# Antibody Fv designs against a DksA C4-type domain-containing protein from Bacteroidales

Target sequence: MRTERYNEDDFNGFVEELINSSRLEGKESGIAKQMLDKGYDSLSEKQRYIFDKAIENNTVAECQRCGVDIPWCEMLEALDNGGYCGYCQHMMEKINEE

Starting Fv, numbered sequentially along each chain: VH: EVQLVQSGAEVKKPGASVKVSCKASGYDETIYFLYWVRQAPGQGLEWIGEIFYDFEGANFNEKFKSRATLTVDTSTSTAYLELSSLRSEDTAVYYCARPGTGGYWGQGTLVTVSS VL: DIQMTQSPSSLSASVGDRVTITCKASQNILFFFAWFQQKPGKAPKGLIYSRGKQFSGVPSRFSGSGSGTDFTLTISSLQPEDFATYYCQQLYFGHITFGQGTKVEIK

Modelled complex:
């Protein structure tokens, strides 16, 4: 995951959802809470590595069908639906309803 | 990098079936989405169908819908296209393709249908 | 089905030329499109997808633009290895379709 995407509006909401859904391990969760409280720049180099890996491990970089960057607000659903953006998920659902 | 490796060339008679395999290998072998395309000699690209993560979400070109079956064996990371009731106009190179950052296509499988 | 119409069907160009290929969709496909390159006897290779992203390993001279119905592939300075057939693709809601191809030949 490109770290410049951490500046997008919904990123902190996504990190909160990862914590609240227990998707982060203990030290990852603690570092994520520090990031939310004090910002990414407050993290040490070792903490940034752990945080960046935690984000990478809990994201889908691009839609598996169309390659669009998945918006942070769609990310938890993408993790559960096989890695699709909202448009491709909707198409898949309509096809399966036939 | 991911590679898509397809099964070898096939020669079939009209009315037979063919099953072409497409194995994903490399650092990320998981098949979440894959589509099949064919190319008759000297012709352009013709989409056959696509298959989604849950493998119930196959979508087909209407031309092939009654004769084509798409499956994925997740344990071997291998996708399959089966095309039945073959005709001479089905002679083509068949490709599997996985989009994403690499734009990966299989090397192609020549299927020749002749009497 | 959504038709993708490429223009031109073929063109002749010299090394170093700026080449532009267009593709028109029969309806709005938003940004659900891609461009592929194919050399004789080879599988197609991805060039451009989703809002103009380059597939991995694609040279920077390849760029894509457009949304909705009108899409453009640009090669800023044609190289000897760029003489090939180029296809556009839509993968919007419904069925995937390809343009008929544009052959780029050496002048």
């Amino acid at each position: 995951m490109r770290t410049e995407r951490y500046n997008e509006d919904d990123f902190n909401g996504f990190v909160e959802e990862l914590i609240n859904s227990s998707r982060l391990e203990g030290k990852e969760s603690g570092i994520a809470k520090q990031m939310l409280d004090k910002g990414y720049d407050s993290l040490s180099e070792k903490q940034r590595y752990i945080f960046d890996k935690a984000i990478e491990n809990n994201t889908v970089a691009e839609c598996q069908r169309c390659g669009v960057d998945i918006p942070w607000c769609e990310m938890l659903e993408a993790l559960d639906n096989g890695g699709y953006c909202g448009y491709c998920q909707h198409m898949m659902e309509k096809i399966n309803e036939e | 990098e991911v590679q898509l490796v397809q099964s070898g060339a096939e020669v079939k008679k009209p009315g037979a079936s063919v099953k072409v395999s497409c194995k994903a290998s490399g650092y990320d072998e998981t098949i979440y989405f894959l589509y099949w395309v064919r190319q008759a000699p000297g012709q352009g690209l013709e989409w056959i169908g696509e298959i989604f993560y849950d493998f119930e979400g196959a979508n087909f070109n209407e031309k092939f819908k009654s004769r084509a079956t798409l499956t994925v064996d997740t344990s071997t990371s291998t996708a399959y296209l089966e095309l039945s009731s073959l005709r001479s106009e089905d002679t083509a190179v068949y490709y599997c393709a996985r989009p994403g950052t690499g734009g990966y296509w299989g090397q192609g499988t020549l299927v020749t249908v002749s009497s | 089905d959504i038709q993708m119409t490429q223009s031109p069907s073929s063109l002749s160009a010299s090394v170093g030329d700026r080449v532009t290929i267009t593709c028109k969709a029969s309806q709005n496909i938003l940004f659900f499109f891609a461009w592929f390159q194919q050399k004789p006897g080879k599988a197609p290779k991805g060039l451009i997808y989703s809002r103009g992203k380059q597939f991995s390993g694609v040279p920077s001279r390849f760029s894509g633009s457009g949304s909705g119905t009108d899409f453009t592939l640009t090669i800023s300075s044609l190289q000897p290895e760029d003489f090939a057939t180029y296809y556009c693709q839509q993968l919007y809601f419904g069925h995937i379709t390809f343009g008929q191809g544009t052959k780029v030949e050496i002048k």

All structures and binding outcomes were computed with a structure prediction model, and none was measured experimentally.

## CDR-H3 and the neighboring loops

Design 1 introduced G100S and T101Y in CDR-H3, where VH G100 had grazed target E62 and VH T101 had packed against it. Predicted binding was stronger, and this became the template, the design on which further changes were made. VH S100 hydrogen-bonded to the backbone of target C63 and Q64. VH Y101 lay against target A61, E62 and Q64 and formed backbone hydrogen bonds with E62. The pair probably helped by engaging the exposed main chain of this loop.

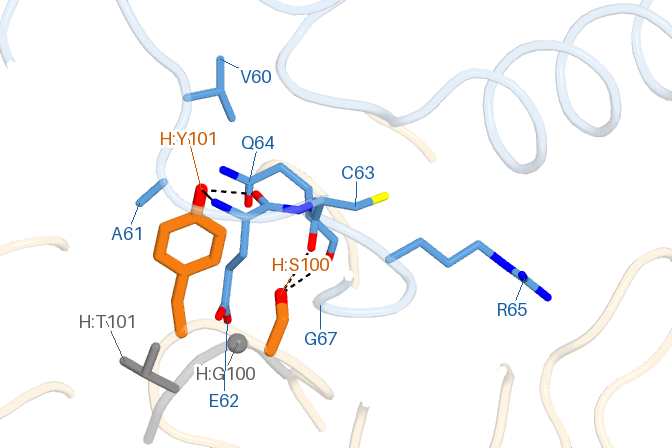
VH G100S and T101Y beside target V60 to R65, with old side chains in gray, new ones in orange and target residues in blue. The close-ups each come from a single predicted structure, whose polar contacts are dashed; only those that persist from model to model count as bonds in the text.

Design 2 combined VH G57Q in CDR-H2 with VL I96W in CDR-L3. The glycine had no consistent target contact, and the isoleucine only brushed target R65. The design was inferior by the score and was discarded. VH Q57 hydrogen-bonded to target N96 and VL W96 packed on target R65, but VL L91 lost its contacts with target R65 and C66. The indole may have crowded this leucine.

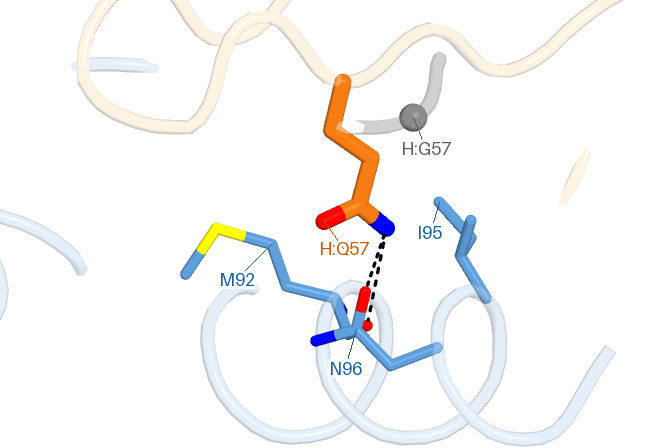
VH G57Q near target M92, I95 and N96.

Design 3 carried VL F31D in CDR-L1 and VL Y92E in CDR-L3. The phenylalanine had packed on target V68, and the tyrosine had made a backbone hydrogen bond to target R65. It was predicted to bind worse than the template. VL E92 hydrogen-bonded to target Y87, but VL D31 found no stable partner, and VH Y101 lost part of its hold on target A61 and E62. Replacing a ring with a carboxylate beside a nonpolar valine plausibly contributed.

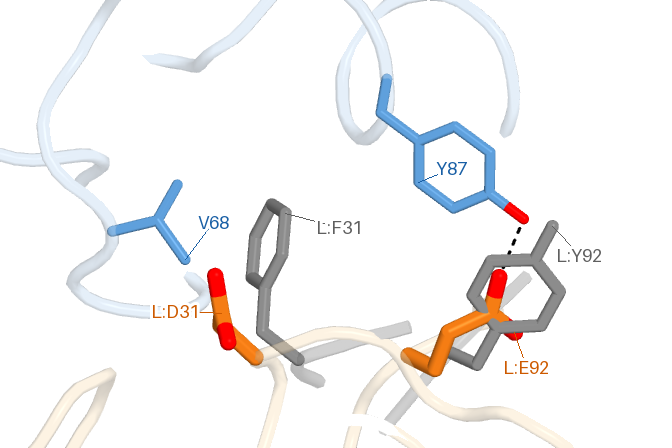
VL F31D and Y92E with target V68 and Y87.

Design 4 made three changes: VH Y32Q in CDR-H1, and VL L91R and G94E in CDR-L3. VH Y32 had packed on target Q64 and bonded through its backbone to target Y84. VL L91 had contacted target R65 and C66, while VL G94 had lightly touched target R65 and M91. This design was superior by the score and became the template. VH Q32 added a backbone hydrogen bond to target Q64, VL R91 bonded to the backbone of target C66, and VL E94 packed on target M91 and formed a salt bridge with target K94. The added polar contacts may explain the gain, though no single change could be credited.

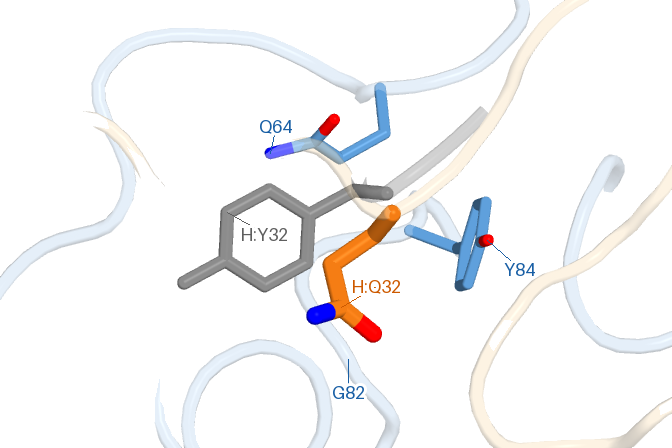
VH Y32Q with target Q64, G82 and Y84.

## The surface facing target E62 to D69

Design 5 paired VH G57Q with VL K53S in CDR-L2. The glycine had minimal contact with target I95, whereas the lysine had formed salt bridges with target E62 and D69 and bonded to the backbone of target G67. Predicted binding was far weaker, and the template was kept. The complex could not be modelled reliably, so contacts offered no explanation. Removal of the positive charge bridging these two acids was a plausible cause.

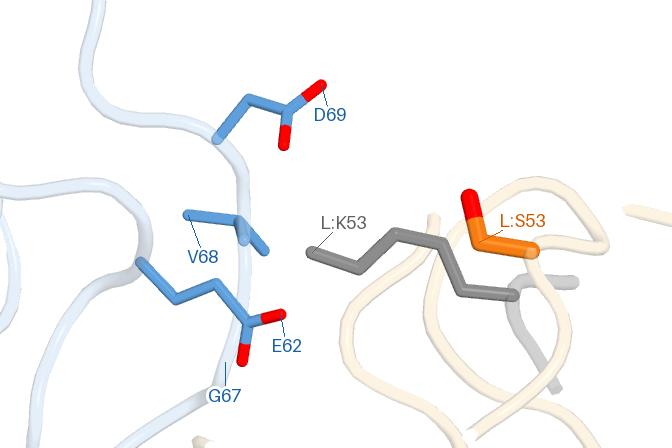
VL K53S near target E62, G67, V68 and D69.

Design 6 tested VH F33D in CDR-H1 with VH Y101F. VH F33 had rested on target Q64, R65 and Y84, and VH Y101 had packed along the target loop and hydrogen-bonded at E62. The result was far inferior by the score, again without a dependable binding orientation. Burying a charge in place of the phenyl ring, losing the tyrosine hydroxyl, or both could have been responsible.

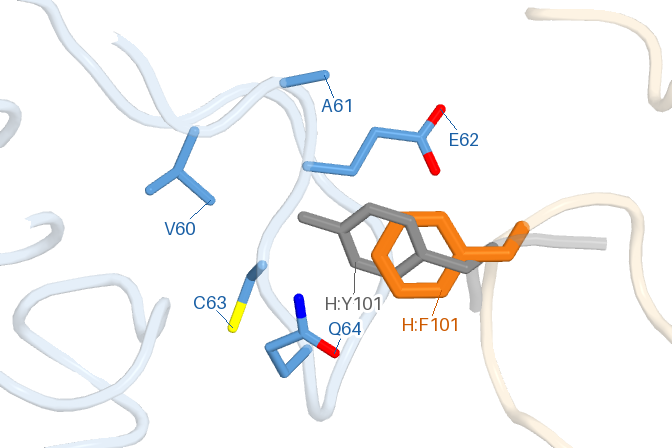
VH Y101F alongside target V60 to Q64.

Design 7 applied VL I96W alone, at a position that still had only marginal contact with target R65. It was predicted to bind better and was adopted as the template. VL W96 packed on target R65, and VL R91 gave up only its backbone hydrogen bond to that residue. A broad aromatic face suits an arginine side chain. The contrast with design 2 could reflect the absence of VH G57Q or the intervening changes, including VL L91R.

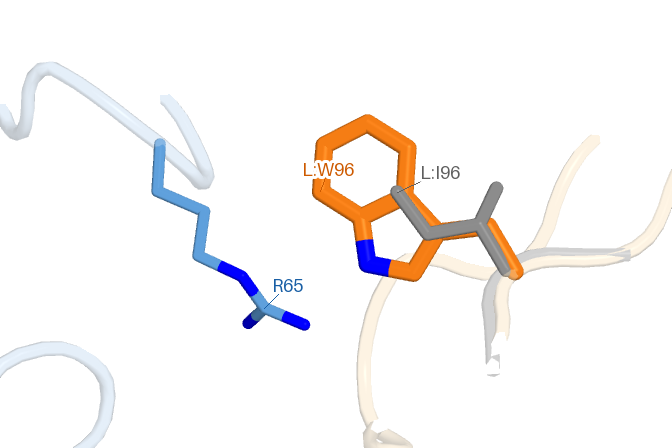
VL I96W next to target R65.

Design 8 introduced VL F32W in CDR-L1 and VL Y92I. VL F32 had covered target C66, V68 and Y87, and VL Y92 had packed on target Y87 and bonded to it through the backbone. Predicted binding was essentially unchanged, so the template stayed. VL W32 covered the same residues, and VL I92 kept the backbone bond but not the packing. New hydrogen bonds from VH R98 and VL S50 may have offset that loss.

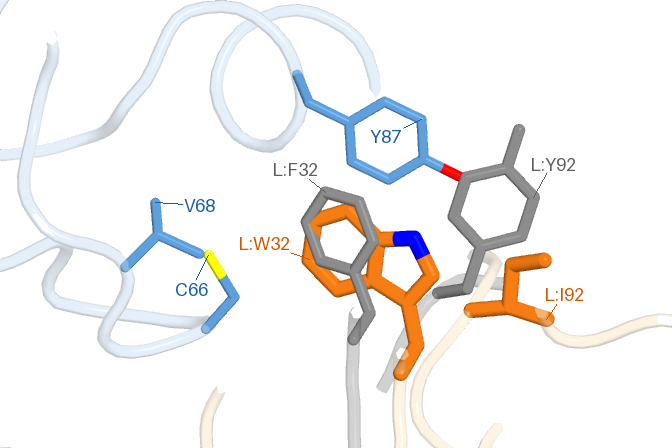
VL F32W and Y92I with target C66, V68 and Y87.

Design 9 combined VL F32Y, at the same patch of target C66, V68 and Y87, with the framework change VL Y49R. VL Y49 had hydrogen-bonded to target E62 and packed on target E62 and G67. Predicted binding was stronger, and both changes entered the template. VL Y32 preserved the existing packing. VL R49 formed salt bridges with target E62 and D69 and bonded to the backbone of target G67, while VL K53 retained only its bridge to D69. A guanidinium group can serve several acceptors at once, making the arginine the likelier contributor, although it was not tested alone.

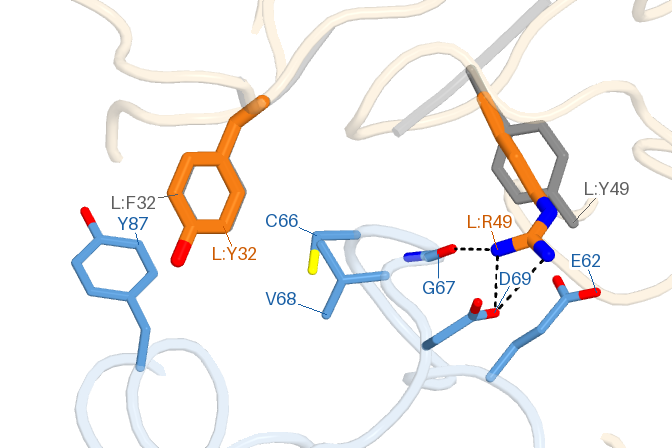
VL Y49R and F32Y with target E62, C66 to D69 and Y87.

## The VH loops around target Q64 and R65

Design 10 carried VH F55Q in CDR-H2 and VH S100W. The phenylalanine had packed on M92, I95 and N96 of the target helix, and the serine had bonded to the backbone of target C63 and Q64. It was predicted to bind much worse. VH Q55 no longer reached target I95. VH W100 contacted target E62 and Q64 but lacked the serine's bonds to the main chain, and VH T30 and Q32 lost their backbone bonds to target Q64. The indole was probably too bulky for this site.

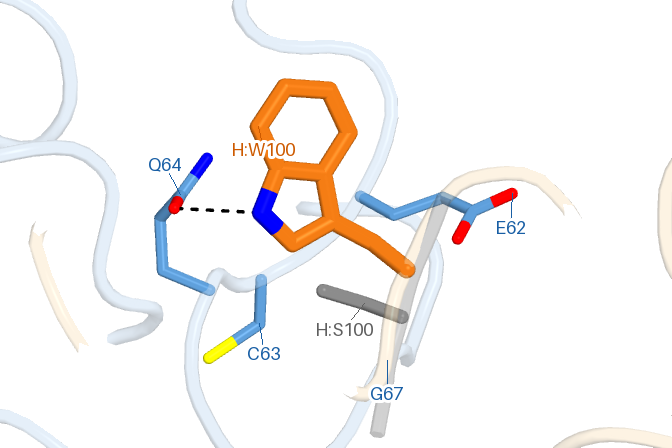
VH S100W with target E62, C63, Q64 and G67.

Design 11 made the single change VH F33W, replacing the ring that lay on target Q64, R65 and Y84. Predicted binding fell far below that of the template. VH W33 touched target Q64 and R65 but not Y84, and the backbone bonds from VH T30 and Q32 to target Q64 disappeared. The larger ring apparently disturbed the close fit of CDR-H1.

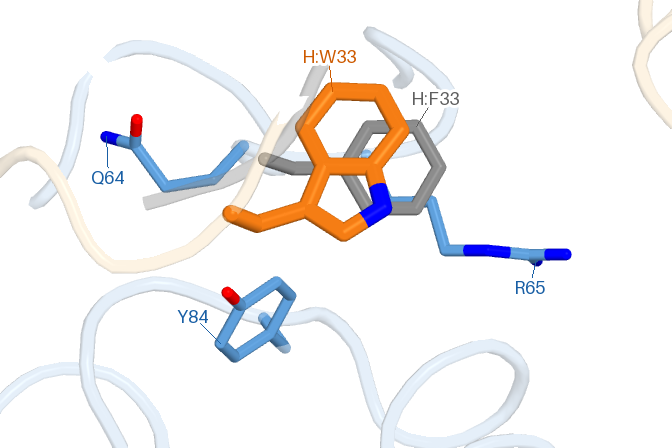
VH F33W with target Q64, R65 and Y84.

Design 12 coupled VH F33W with VH P99A in CDR-H3, where the proline had packed on target R65. It was inferior by the score, though less so than design 11. VH W33 kept all the packing partners of the phenylalanine, but VH A99 made only glancing contacts and VL F93 lost its backbone bond to target R65. The alanine may have made room for the indole at the expense of enclosing that arginine.

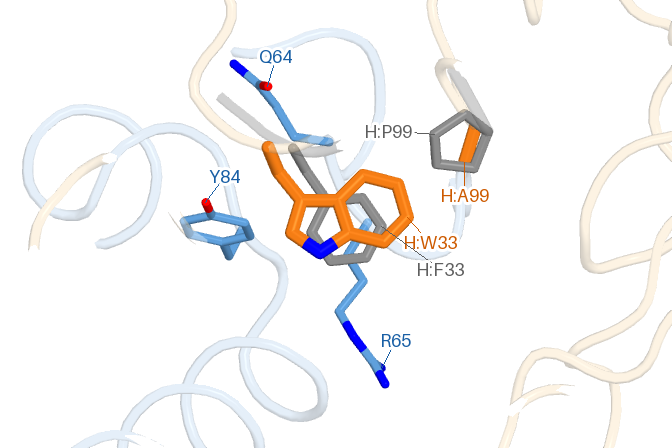
VH F33W and P99A near target Q64, R65 and Y84.

## The interface edges and CDR-H1

Design 13 tested VL K53S alone, removing a lysine whose remaining salt bridge was with target D69. The score was comparable to that of the template, which was retained. VL S53 scarcely reached target D69. VL R49, absent from design 5, now bridged both target acids and probably made the lysine dispensable.

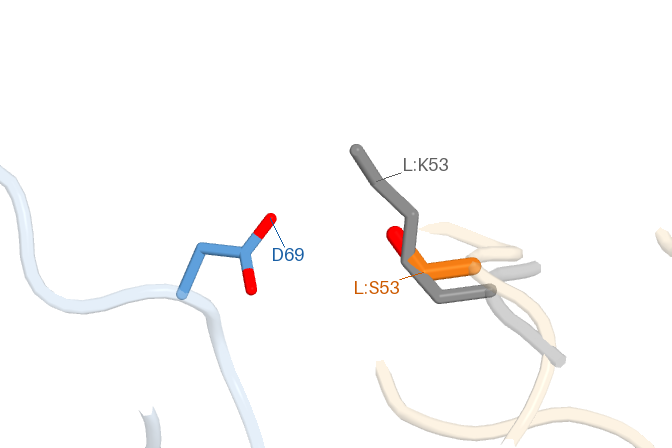
VL K53S beside target D69.

Design 14 isolated VH G57Q, at the glycine that grazed target I95. Predicted binding showed no clear change, and the glutamine was not carried forward. VH Q57 packed on target N96 and VL E94 reached target I95, while VH F55 lost its contacts with the helix. These peripheral contacts seemed to be interchangeable.

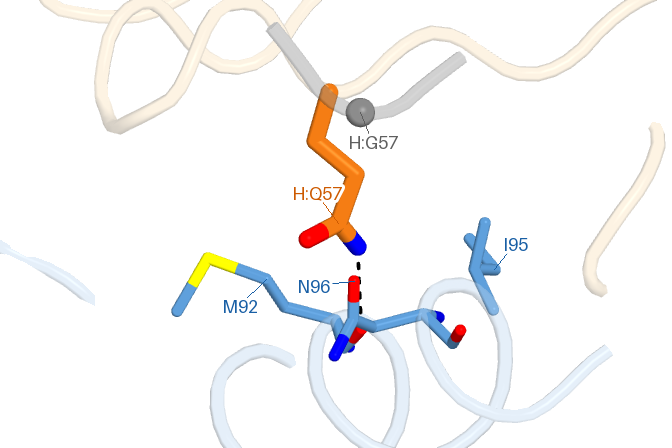
VH G57Q with target M92, I95 and N96.

Design 15 brought together VH F33W, at the contact with target Q64, R65 and Y84, and VH G57Q, near target I95. It was far inferior by the score. VH Q57 again touched target N96, and VH W33 exchanged target Q64 for M92. CDR-H1 lost backbone bonds to target Q64 and Y84. Given designs 11 and 14, the tryptophan was the probable cause.

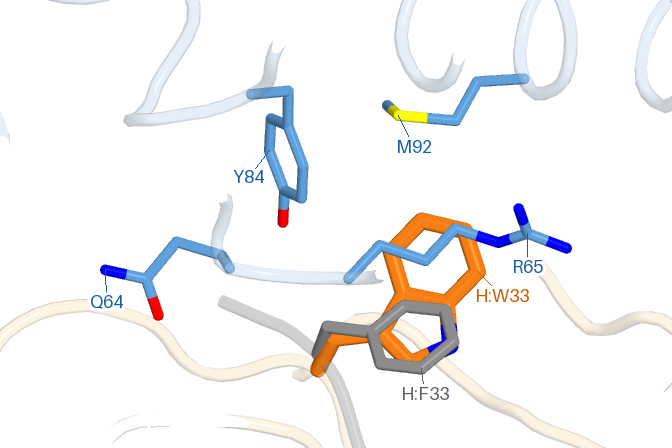
VH F33W with target Q64, R65, Y84 and M92.

Design 16 combined VH F33W with VH F52D in CDR-H2. Both phenylalanines had packed on target R65 and Y84, and VH F52 also on target M92 and I95. Predicted binding was weaker than for the template. VH D52 only hydrogen-bonded to target N96, while VH W33 extended to target M92 and I95 and hydrogen-bonded to target Y84. The indole may have filled the vacated space, softening the loss relative to design 11, but the CDR-H1 backbone bonds to target Q64 were still missing.

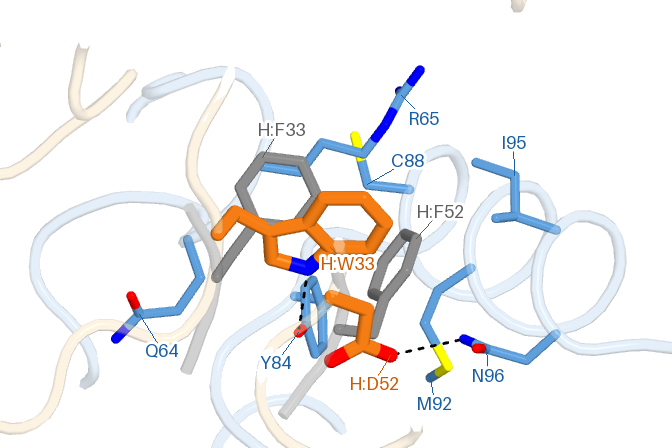
VH F33W and F52D with target Q64, R65, Y84, M92, I95 and N96.

Design 17 paired VH S100W with VL F93Y in CDR-L3. The serine had bonded to the main chain of target C63 and Q64, and the phenylalanine had made a backbone bond to target R65. The design was predicted to bind far worse. VL Y93 kept its bond, whereas VH W100 packed on target E62 and Q64 without hydrogen bonding. VH T30, Q32 and Y101 lost the same bonds as in design 10, implicating the shared tryptophan.

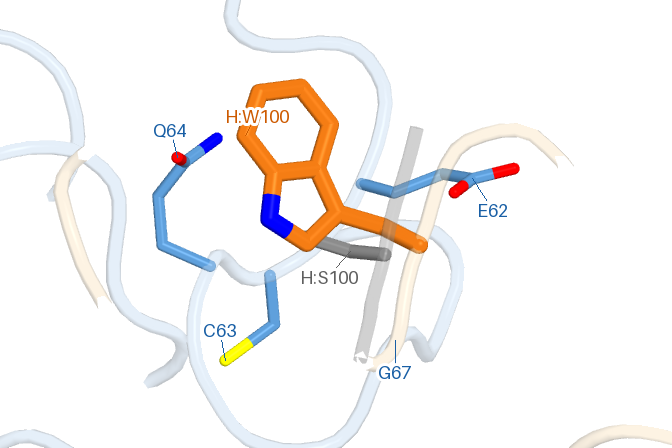
VH S100W against target E62, C63, Q64 and G67.

Design 18 joined VH F33W to VH Y101V, altering the ring on target Q64, R65 and Y84 and the tyrosine bonded to the backbone of target A61 and E62. Predicted binding was much weaker. VH W33 touched only target R65, VH V101 touched only target Q64, and CDR-H1 again lost its bonds to Q64. Valine lacked the reach and hydroxyl of tyrosine, but VH F33W alone had already caused a large drop, so the valine's share was uncertain.

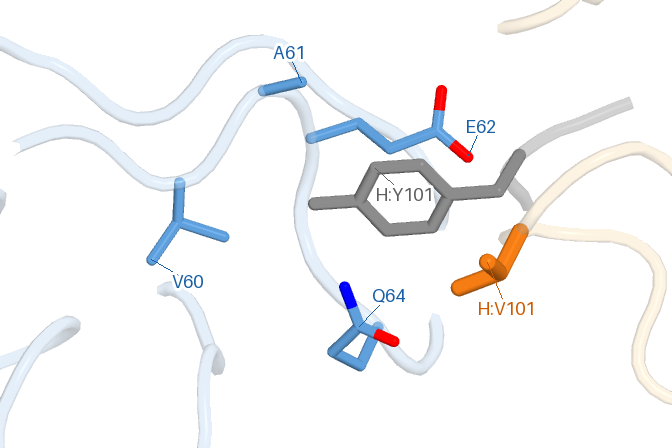
VH Y101V with target V60, A61, E62 and Q64.

## The interface as a whole

The best design overall was design 9, carrying VH Y32Q, G100S and T101Y and VL F32Y, Y49R, L91R, G94E and I96W. It was predicted to bind far better than the starting Fv, with moderate confidence in the modelled interface.

Its sequence: VH: EVQLVQSGAEVKKPGASVKVSCKASGYDETIQFLYWVRQAPGQGLEWIGEIFYDFEGANFNEKFKSRATLTVDTSTSTAYLELSSLRSEDTAVYYCARPSYGGYWGQGTLVTVSS VL: DIQMTQSPSSLSASVGDRVTITCKASQNILFYFAWFQQKPGKAPKGLIRSRGKQFSGVPSRFSGSGSGTDFTLTISSLQPEDFATYYCQQRYFEHWTFGQGTKVEIK

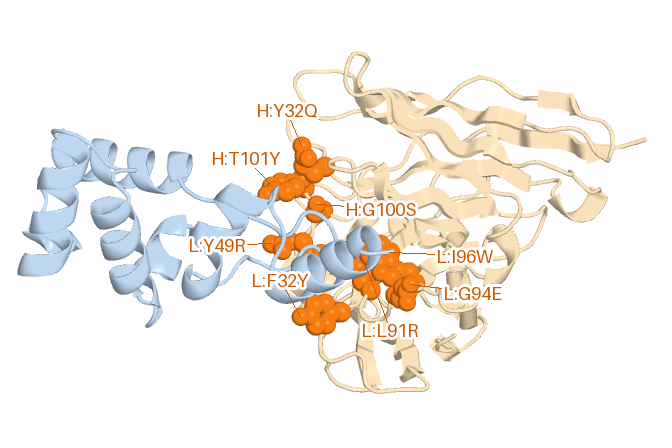
The final complex, with the target in pale blue, the Fv in pale orange and side chains that differ from the start as orange spheres.

The predictions favored a binder that hydrogen-bonded along the target loop from A61 to G67. A small polar residue at VH 100 and a tyrosine at VH 101 suited this main chain, supported by CDR-H1 backbone bonds to target Q64 and by VL R91 at target C66. Target R65 was best enclosed by VH F33, F52 and P99 and VL W96, with VH E50 supplying the opposite charge. The acidic target pair E62 and D69 appeared to need a positive side chain able to reach both, and with arginine at VL 49 the lysine at VL 53 was optional. Aromatic residues at VL 31 and 32 suited the nonpolar patch around target V68 and Y87, whereas contacts at the end of the target helix, near I95 and N96, seemed more flexible.

The predictions argued most clearly against tryptophan at VH 33 or VH 100, where extra bulk usually came with lost hydrogen bonds to target Q64. They also disfavored aspartate in place of the phenylalanines at VH 33, VH 52 and VL 31, although those changes were tested only in combination with others.